# Side-chain replacements in a minibinder against RecX

The binder covers a largely helical surface on the regulatory protein RecX from Leyella lascolaii. One part of this surface is a hydrophobic patch bordered by lysine and arginine, and the adjoining part presents arginine, glutamate, threonine and tyrosine side chains.

Target sequence: MAQLKNMTEEQALRRLAAMCSKAEHSSGEVDAKMRSWQMDDGARTRVAERLRSAGYVDDARFCRSFVHDKMEFDKWGRRKIETALYRKGVSRDIYAPVLDSISDSEYAEALRPMLEAKRRNTKARSDYELNAKLIKYALSRGYGMNIIRMCLDTDACPDTDGSDEDFF

Starting design, an 84-residue minibinder: VSSSSSRNLDDLFRPFEEAEQKFIRVVYERYAERGFKFTPEERLEVIAEYQRNLASSSPSGPDDPEDLAKAMLRQFESALARAR

Here is the predicted structure of the unmutated complex.
């Protein structure tokens, strides 16, 4: 039998409340812990609701803190942050509005100095090869091609008024 | 004049956009043939895996999308089989 622990709901609640008091945790992280204790679905649901109603777990609060951390300190682009939030069990209904509140200009401002530094430290035989390396680098950091394009456009002014209009 | 500058950027990005789209199509078709259907969240995982493998691949331009997809599919299928 693969039953690793005999955990009551009250024991789980106390341990998880202590864990959540030390650092923010997502509901997915809390559920994964309860699964490791072999708790059945009903028990996990009840304990999760008690943690939520007591304010120990709040996926929106977790999401905002996580997004701030990853943008400020790890310089992740949106795609990388989304993937990590999904893996932590944060629903799209929670993370999408948080990420949508961050403008393309904010991502471009974060990425631009990273690309400047990468350019200085990258060997390339041509401008085409250099730009290809920069695009690959930024993609690996989770930035979308539209953001990378904004950073590589040498004459782009920040759009404050209107765009060209087609009359057809 | 200014439109040629914009078109030069389009030429730079087009191979990367085409490679990404082809990678996604190849992966989805291979799994659809096996009766598997990706959730929206699993599609996010496929794209993230593609982008991670770009960072570790050739330093110039995008790799051939079919070759890259084949190499990554073997790795990705192994991971999915273990998860299932």
């Amino acid at each position: 039998m693969a039953q690793l622990k005999n955990m009551t709901e009250e024991q789980a609640l106390r341990r998880l409340a202590a864990m959540c008091s030390k650092a923010e945790h997502s509901s997915g992280e809390v559920d994964a812990k309860m699964r490791s204790w072999q708790m059945d679905d009903g028990a996990r649901t009840r304990v999760a609701e008690r943690l939520r109603s007591a304010g120990y777990v709040d996926d929106a609060r977790f999401c905002r803190s996580f997004v701030h951390d990853k943008m400020e300190f790890d310089k992740w682009g949106r795609r990388k942050i989304e993937t990590a939030l999904y893996r932590k069990g944060v629903s799209r209904d929670i993370y999408a509005p948080v990420l949508d509140s961050i403008s393309d200009s904010e991502y471009a401002e974060a990425l631009r100095p990273m690309l400047e530094a990468k350019r200085r430290n990258t060997k390339a035989r041509s401008d085409y090869e250099l730009n290809a390396k920069l695009i690959k680098y930024a993609l690996s950091r989770g930035y979308g091609m539209n953001i990378i394009r904004m950073c590589l456009d040498t004459d782009a002014c920040p759009d404050t008024d209107g765009s060209d209009e087609d009359f057809f | 004049v200014s439109s040629s500058s914009s078109r030069n950027l389009d030429d730079l990005f087009r191979p990367f956009e085409e490679a990404e789209q082809k990678f996604i199509r190849v992966v989805y078709e291979r799994y659809a043939e096996r009766g598997f259907k990706f959730t929206p969240e699993e599609r996010l995982e496929v794209i993230a895996e593609y982008q991670r493998n770009l960072a570790s691949s050739s330093p110039s331009g995008p790799d051939d999308p079919e070759d890259l997809a084949k190499a990554m599919l073997r790795q990705f299928e192994s991971a999915l089989a273990r998860a299932r």

Binder helix 1 lays Leu9, Leu12, Phe13 and Phe16 across the patch, which includes target Ile135, Met145 and Leu152. Helix 2 runs from target Tyr86 past Arg79 toward Lys136. All structures and outcomes described here come from prediction, and none has been measured. Each trial alters the reference, meaning the best design so far, and is compared with it.

## Trial 1: Phe16→Gln

Phe16→Gln, in binder helix 1, is predicted to be harmful. The phenylalanine ring lies among target Ala132, Ile135, Lys136 and Met145, whereas the glutamine variant cannot be placed reliably on the target. A smaller, polar side chain probably substitutes poorly for a ring in these mostly nonpolar surroundings. The starting design remains the reference.

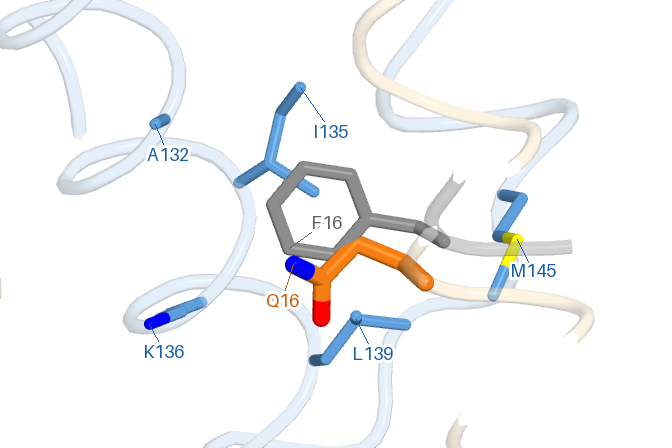
Binder Phe16→Gln, with the old side chain in gray, the new one in orange, and target Ala132, Ile135, Lys136, Leu139 and Met145 in blue. Each close-up shows one of several predicted models, with close polar atoms joined by dashes; the text counts only contacts that most of the models share.

## Trial 2: Ser57→Asn

In binder helix 2, Ser57→Asn is predicted to be harmless. Serine donates or accepts a hydrogen bond at target Lys136, while asparagine finds no lasting partner. Binder Asp63 gains a salt bridge to the same lysine, which may offset the loss. With no net benefit, the replacement is not kept.

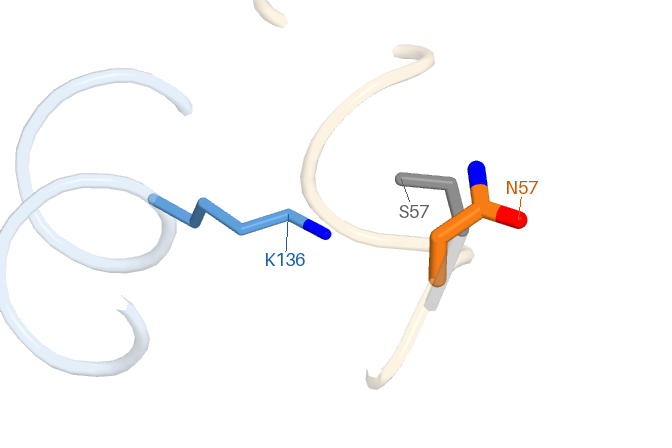
Binder Ser57→Asn beside target Lys136.

## Trial 3: Phe16→Met

The prediction for Phe16→Met in the binder is harmful. The ring's contacts around target Ile135 and Met145 give way to an uncertain binding arrangement. Since methionine is also nonpolar, hydrophobicity alone appears insufficient, and the ring's flat, rigid shape may matter. Phe16 stays.

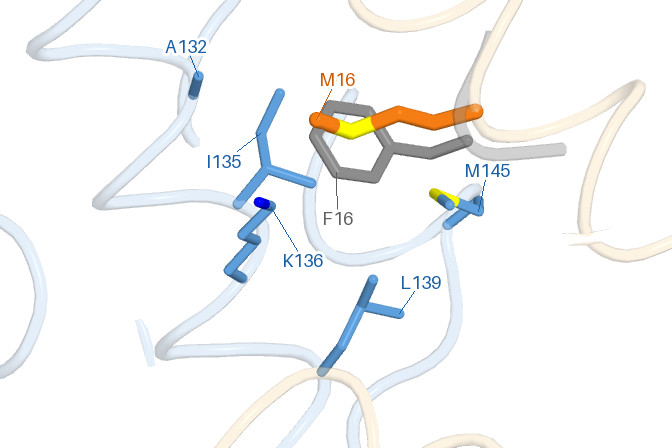
Binder Phe16→Met among target Ala132, Ile135, Lys136, Leu139 and Met145.

## Trial 4: Ile47→Glu

Ile47→Glu, in binder helix 2, is predicted to be helpful. Isoleucine simply rests against target Arg79; glutamate keeps that contact, adds a salt bridge to it and reaches target Thr83. Pairing with the arginine's positive charge is the likely benefit. The binder also shifts, bringing its Leu44 against target Tyr86 and its Leu54 against target Ser140, while target Lys136 trades a hydrogen bond with binder Ser57 for a backbone one with Pro62. This variant becomes the reference.

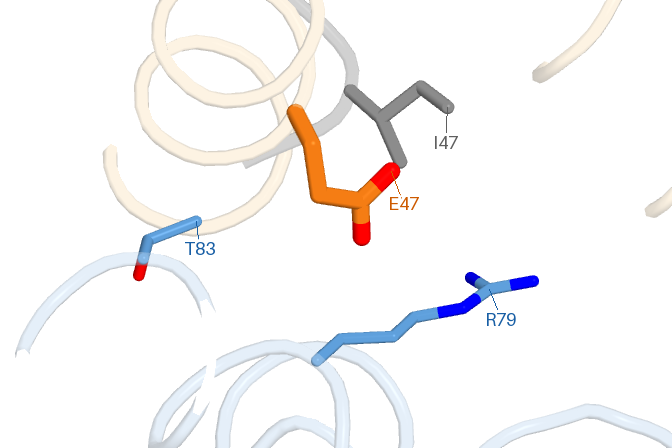
Binder Ile47→Glu with target Arg79 and Thr83.

## Trial 5: Glu42→Trp

A helpful effect is predicted for Glu42→Trp in binder helix 2. Glutamate only grazes target Tyr86, tryptophan makes no persistent contact with the target, and binder Ala48 eases away from target Thr83. These contacts do not explain the gain. Trp42 is carried forward with Glu47 in the new reference.

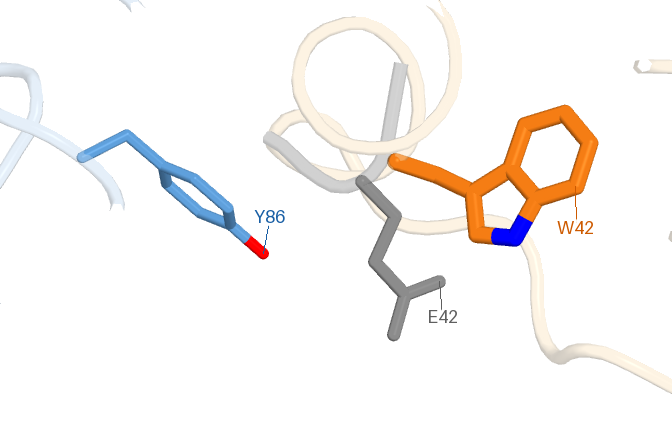
Binder Glu42→Trp, shown with target Tyr86.

## Trial 6: Gln51→Asn

Gln51→Asn, which shortens a side chain in binder helix 2, is predicted to be harmful. Glutamine lightly brushes target Arg79, Leu139, Ser140 and Gly142. Asparagine settles against Leu139 in a shifted pose, and hydrogen bonds disappear between binder Glu45 and target Tyr86, and between binder Ser58 and Gly61 and target Lys136. Those losses may outweigh the closer local contact. The reference is unchanged.

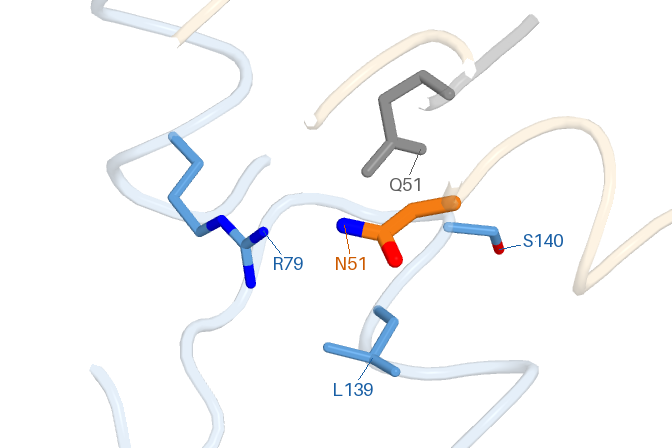
Binder Gln51→Asn near target Arg79, Leu139 and Ser140, with the old binder laid onto the new pose.

## Trial 7: Ala48→Met

Enlarging a residue of binder helix 2 through Ala48→Met is predicted to be harmful. Alanine scarcely reaches target Thr83 and Arg87, while methionine engages both, along with Tyr86. However, binder Leu44 and Glu45 lose their packing against target Glu82 and Tyr86, respectively. The added bulk seems to come at its neighbours' expense, and Ala48 is retained.

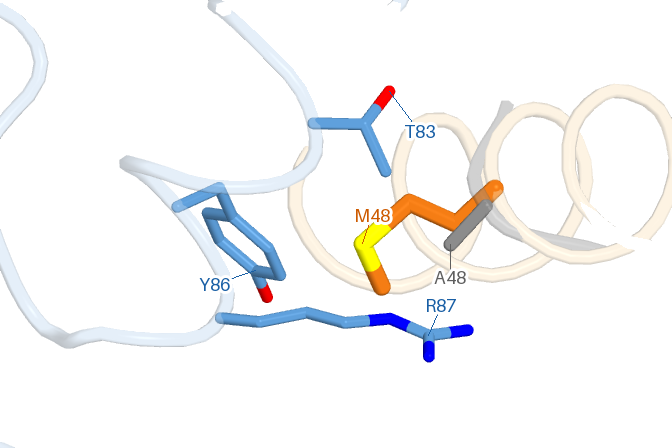
Binder Ala48→Met with target Thr83, Tyr86 and Arg87.

## Trial 8: Glu45→Val

Glu45→Val, in binder helix 2, is predicted to be harmless. Glutamate both leans on target Tyr86 and hydrogen-bonds to it, whereas valine keeps only the nonpolar contact. Binder Leu9 and Leu12 also lose touch with target Leu152 and Ala132, respectively. The hydrogen bond thus looks dispensable by itself, but valine offers no advantage and is not adopted.

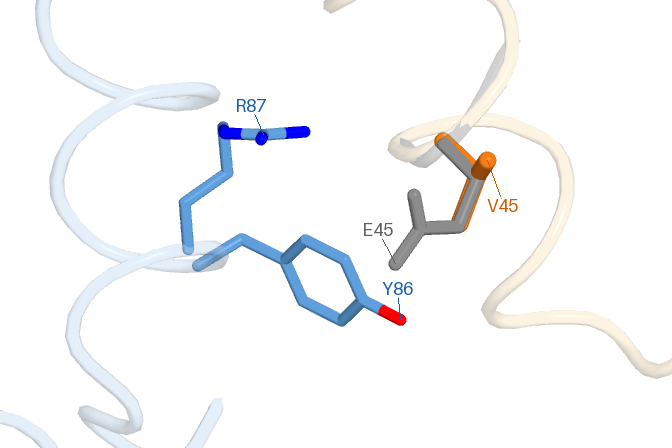
Binder Glu45→Val beside target Tyr86 and Arg87.

## Trial 9: Phe16→Leu

The binder replacement Phe16→Leu is predicted to be very harmful. In the current reference, the ring spans target Ala132, Ile135, Leu139 and Met145, of which leucine reaches only Met145. Nearby, binder Phe13 parts from target Leu152. Leucine probably lacks the breadth to cover this patch, so the reference stands.

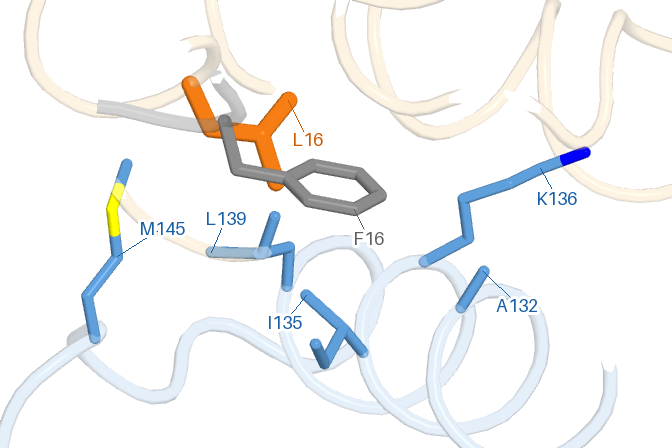
Binder Phe16→Leu among target Ala132, Ile135, Lys136, Leu139 and Met145.

## Trial 10: Glu41→Lys

The charge reversal Glu41→Lys, in binder helix 2, is predicted to be harmless. A glancing contact with target Tyr86 becomes a fuller one with lysine. Tolerance of either charge suggests that this peripheral position contributes little, and the reference keeps Glu41.

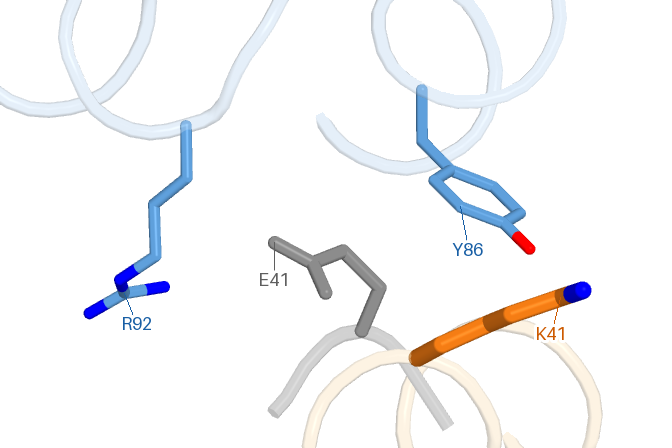
Binder Glu41→Lys with target Tyr86 and Arg92.

## Trial 11: Phe16→Ile

For Phe16→Ile in the binder, the predicted effect is strongly harmful. Isoleucine holds on to target Ile135 and Met145 but misses Ala132 and Leu139. The binder moves, and target Lys136 loses its hydrogen bond with binder Pro62 and its salt bridge with Asp63. A short, branched side chain apparently cannot seat the helix as the ring does. The variant is set aside.

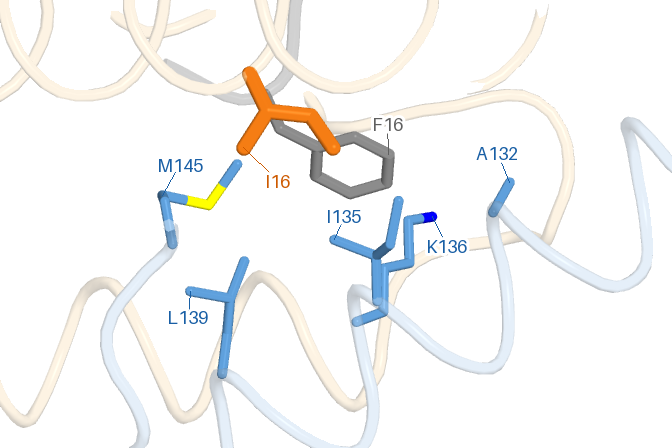
Binder Phe16→Ile with target Ala132, Ile135, Lys136, Leu139 and Met145.

## Trial 12: Gln51→Trp

Gln51→Trp, in binder helix 2, is predicted to be severely harmful. In place of glutamine's light contacts, tryptophan presses against target Arg79. The pose changes, and the salt bridge from binder Glu47 to that arginine is lost. Together with the asparagine result, this suggests that glutamine fits the space without disturbing the surrounding polar contacts. Gln51 remains.

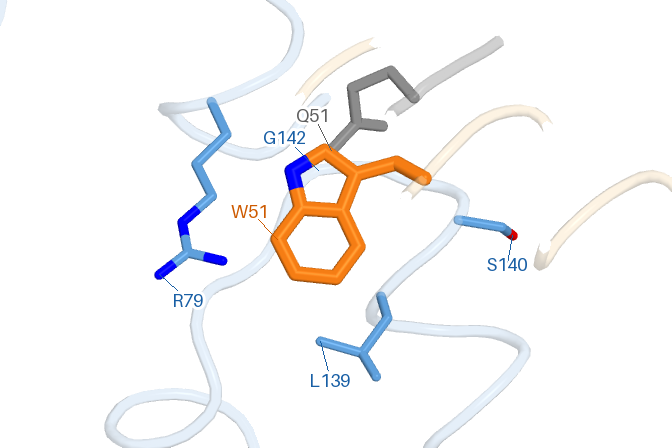
Binder Gln51→Trp near target Arg79, Leu139, Ser140 and Gly142.

## Trial 13: Leu54→Glu

Leu54→Glu, further along binder helix 2, is predicted to be very harmful. Leucine covers target Leu139 and Ser140, but glutamate meets only Leu139, and binder Leu68 in helix 3 loses contact with target Lys136. The likely cost is that of drawing a carboxylate out of water and onto a nonpolar side chain. The reference keeps its leucine.

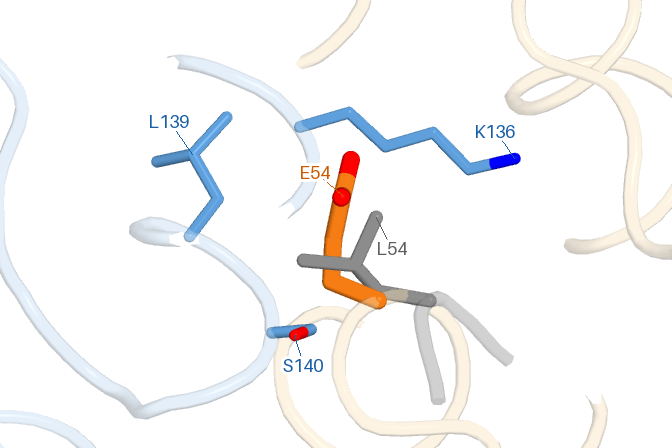
Binder Leu54→Glu with target Lys136, Leu139 and Ser140.

## Trial 14: Glu47→Ala

Trimming the binder by Glu47→Ala is predicted to be highly harmful. Alanine maintains neither the salt bridge to target Arg79 nor the packing with Arg79 and Thr83. Binder Gly61 also loses its backbone hydrogen bond to target Lys136. Across isoleucine, glutamate and alanine, the position appears to reward both reach and negative charge. Glu47 is retained.

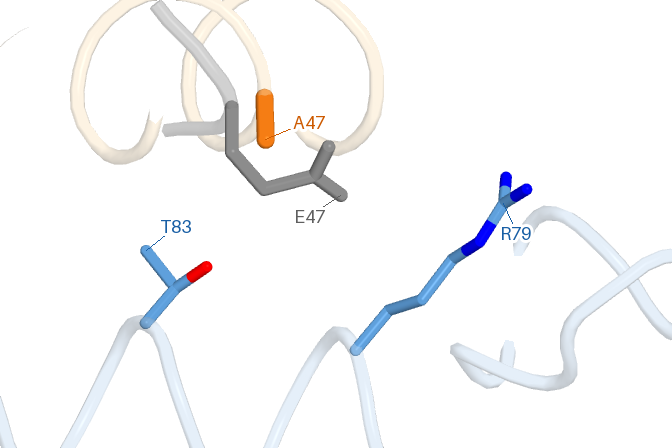
Binder Glu47→Ala beside target Arg79 and Thr83.

## Trial 15: Tyr50→Asp

Tyr50→Asp, in binder helix 2, is predicted to be very harmful. Tyrosine lies against target Arg79, and with aspartate no dependable pose emerges. An acid is therefore not automatically favored near this arginine, which may need the broad surface of the ring to rest on. The reference does not change.

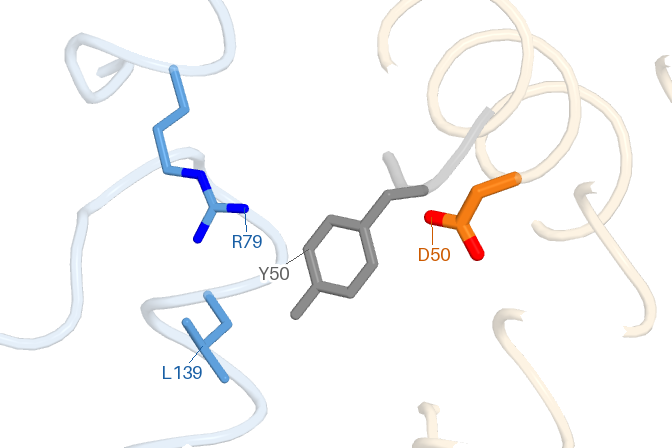
Binder Tyr50→Asp with target Arg79 and Leu139, the variant laid onto the earlier design's pose.

## Trial 16: Glu20→Trp

A strongly harmful outcome is predicted for Glu20→Trp in binder helix 1. Glutamate links the two parts of the site, forming a salt bridge with target Arg79 while touching Met145. Tryptophan holds neither, and as the binder shifts, its Glu17 and Leu44 leave target Met145 and Glu82, respectively. Lost charge and added bulk may both contribute. Glu20 stays.

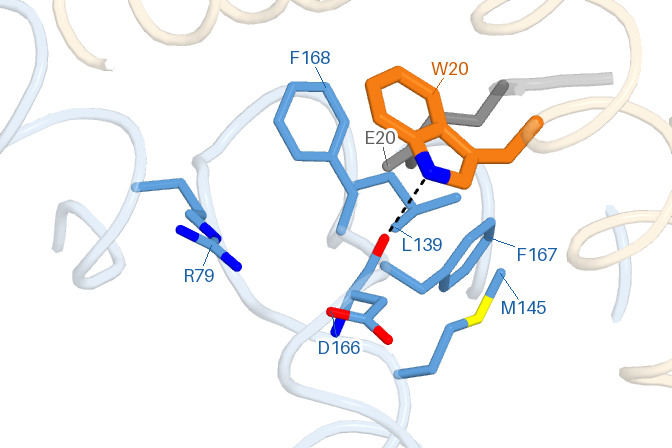
Binder Glu20→Trp with target Arg79, Leu139, Met145, Asp166, Phe167 and Phe168.

## Trial 17: Phe16→Thr

Phe16→Thr in the binder is predicted to be severely harmful. Where the ring reaches from target Ala132 to Met145, the threonine variant has no well-defined placement. Being small and partly polar, threonine presumably leaves the patch poorly covered. It is not carried forward.

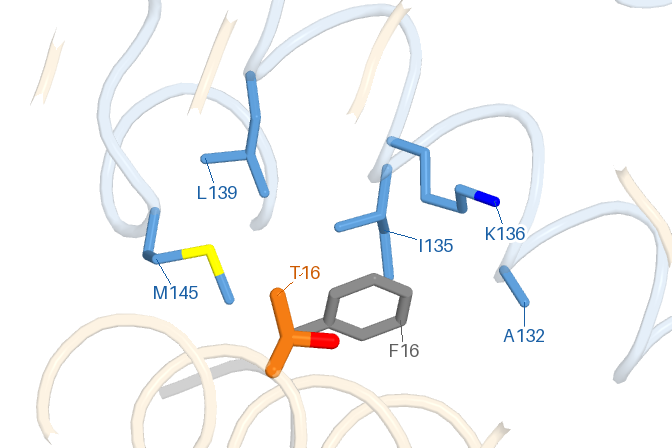
Binder Phe16→Thr among target Ala132, Ile135, Lys136, Leu139 and Met145.

## Trial 18: Tyr50→Gln

In binder helix 2, Tyr50→Gln is predicted to be highly harmful. Glutamine only skims target Arg79, which the tyrosine supports. The binder repositions, and although its Gln51 now meets that arginine, its Phe16 loses target Ala132 and its Leu54 loses target Ser140. Since both an acid and a neutral amide fare badly here, the missing ring is the probable common cause. Tyr50 is kept.

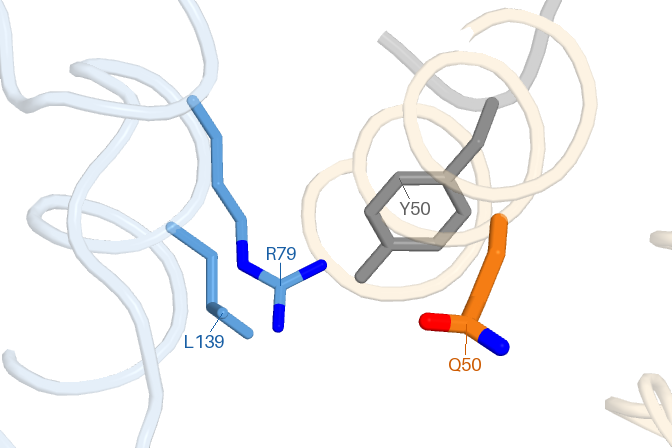
Binder Tyr50→Gln with target Arg79 and Leu139.

## The final design

The best design overall carries Ile47→Glu + Glu42→Trp. It is predicted to be far better than the starting design, and its interface is modelled with confidence.

Final sequence: VSSSSSRNLDDLFRPFEEAEQKFIRVVYERYAERGFKFTPEWRLEVEAEYQRNLASSSPSGPDDPEDLAKAMLRQFESALARAR

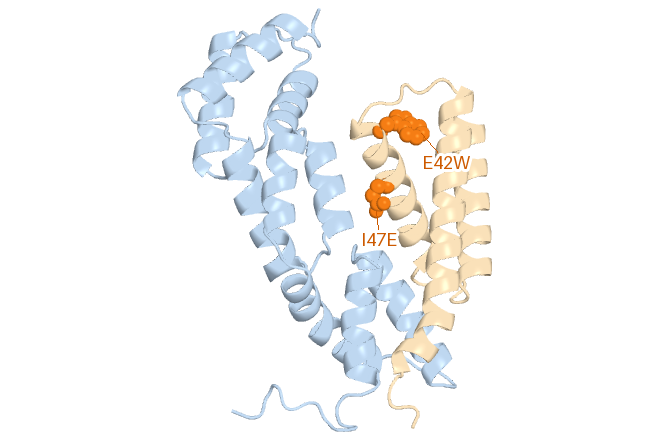
The whole final complex, with the target in pale blue, the binder in pale orange, and the side chains from Ile47→Glu + Glu42→Trp as orange spheres.

## What this target wants from a binder

The predictions favor a nonpolar face on binder helix 1, with phenylalanine at position 16 covering target Ala132, Ile135, Leu139 and Met145. Binder Leu9, Leu12 and Phe13 extend that face in the model, although no trial tests them. On helix 2, nonpolar Leu54 is favored against target Leu139.

Around target Arg79, the predictions favor acidic and aromatic side chains in particular places: binder Glu20 and Glu47 supply salt bridges, and Tyr50 supplies a ring. Target Lys136 is held by backbone hydrogen bonds with binder Ser58, Gly61 and Pro62 and by a salt bridge with Asp63, none of them tested directly. Binder positions 41, 45 and 57 tolerate the replacements tried, and Trp42 is favored for reasons the contacts leave open.

The changes to avoid, according to the predictions, are aliphatic or polar substitutes for binder Phe16, smaller polar residues in place of Tyr50, loss of the acid at 20 or 47, and an acid at 54. Alanine at 48 and glutamine at 51 are preferred to the alternatives tried, whose closer local contacts come with losses elsewhere in the interface.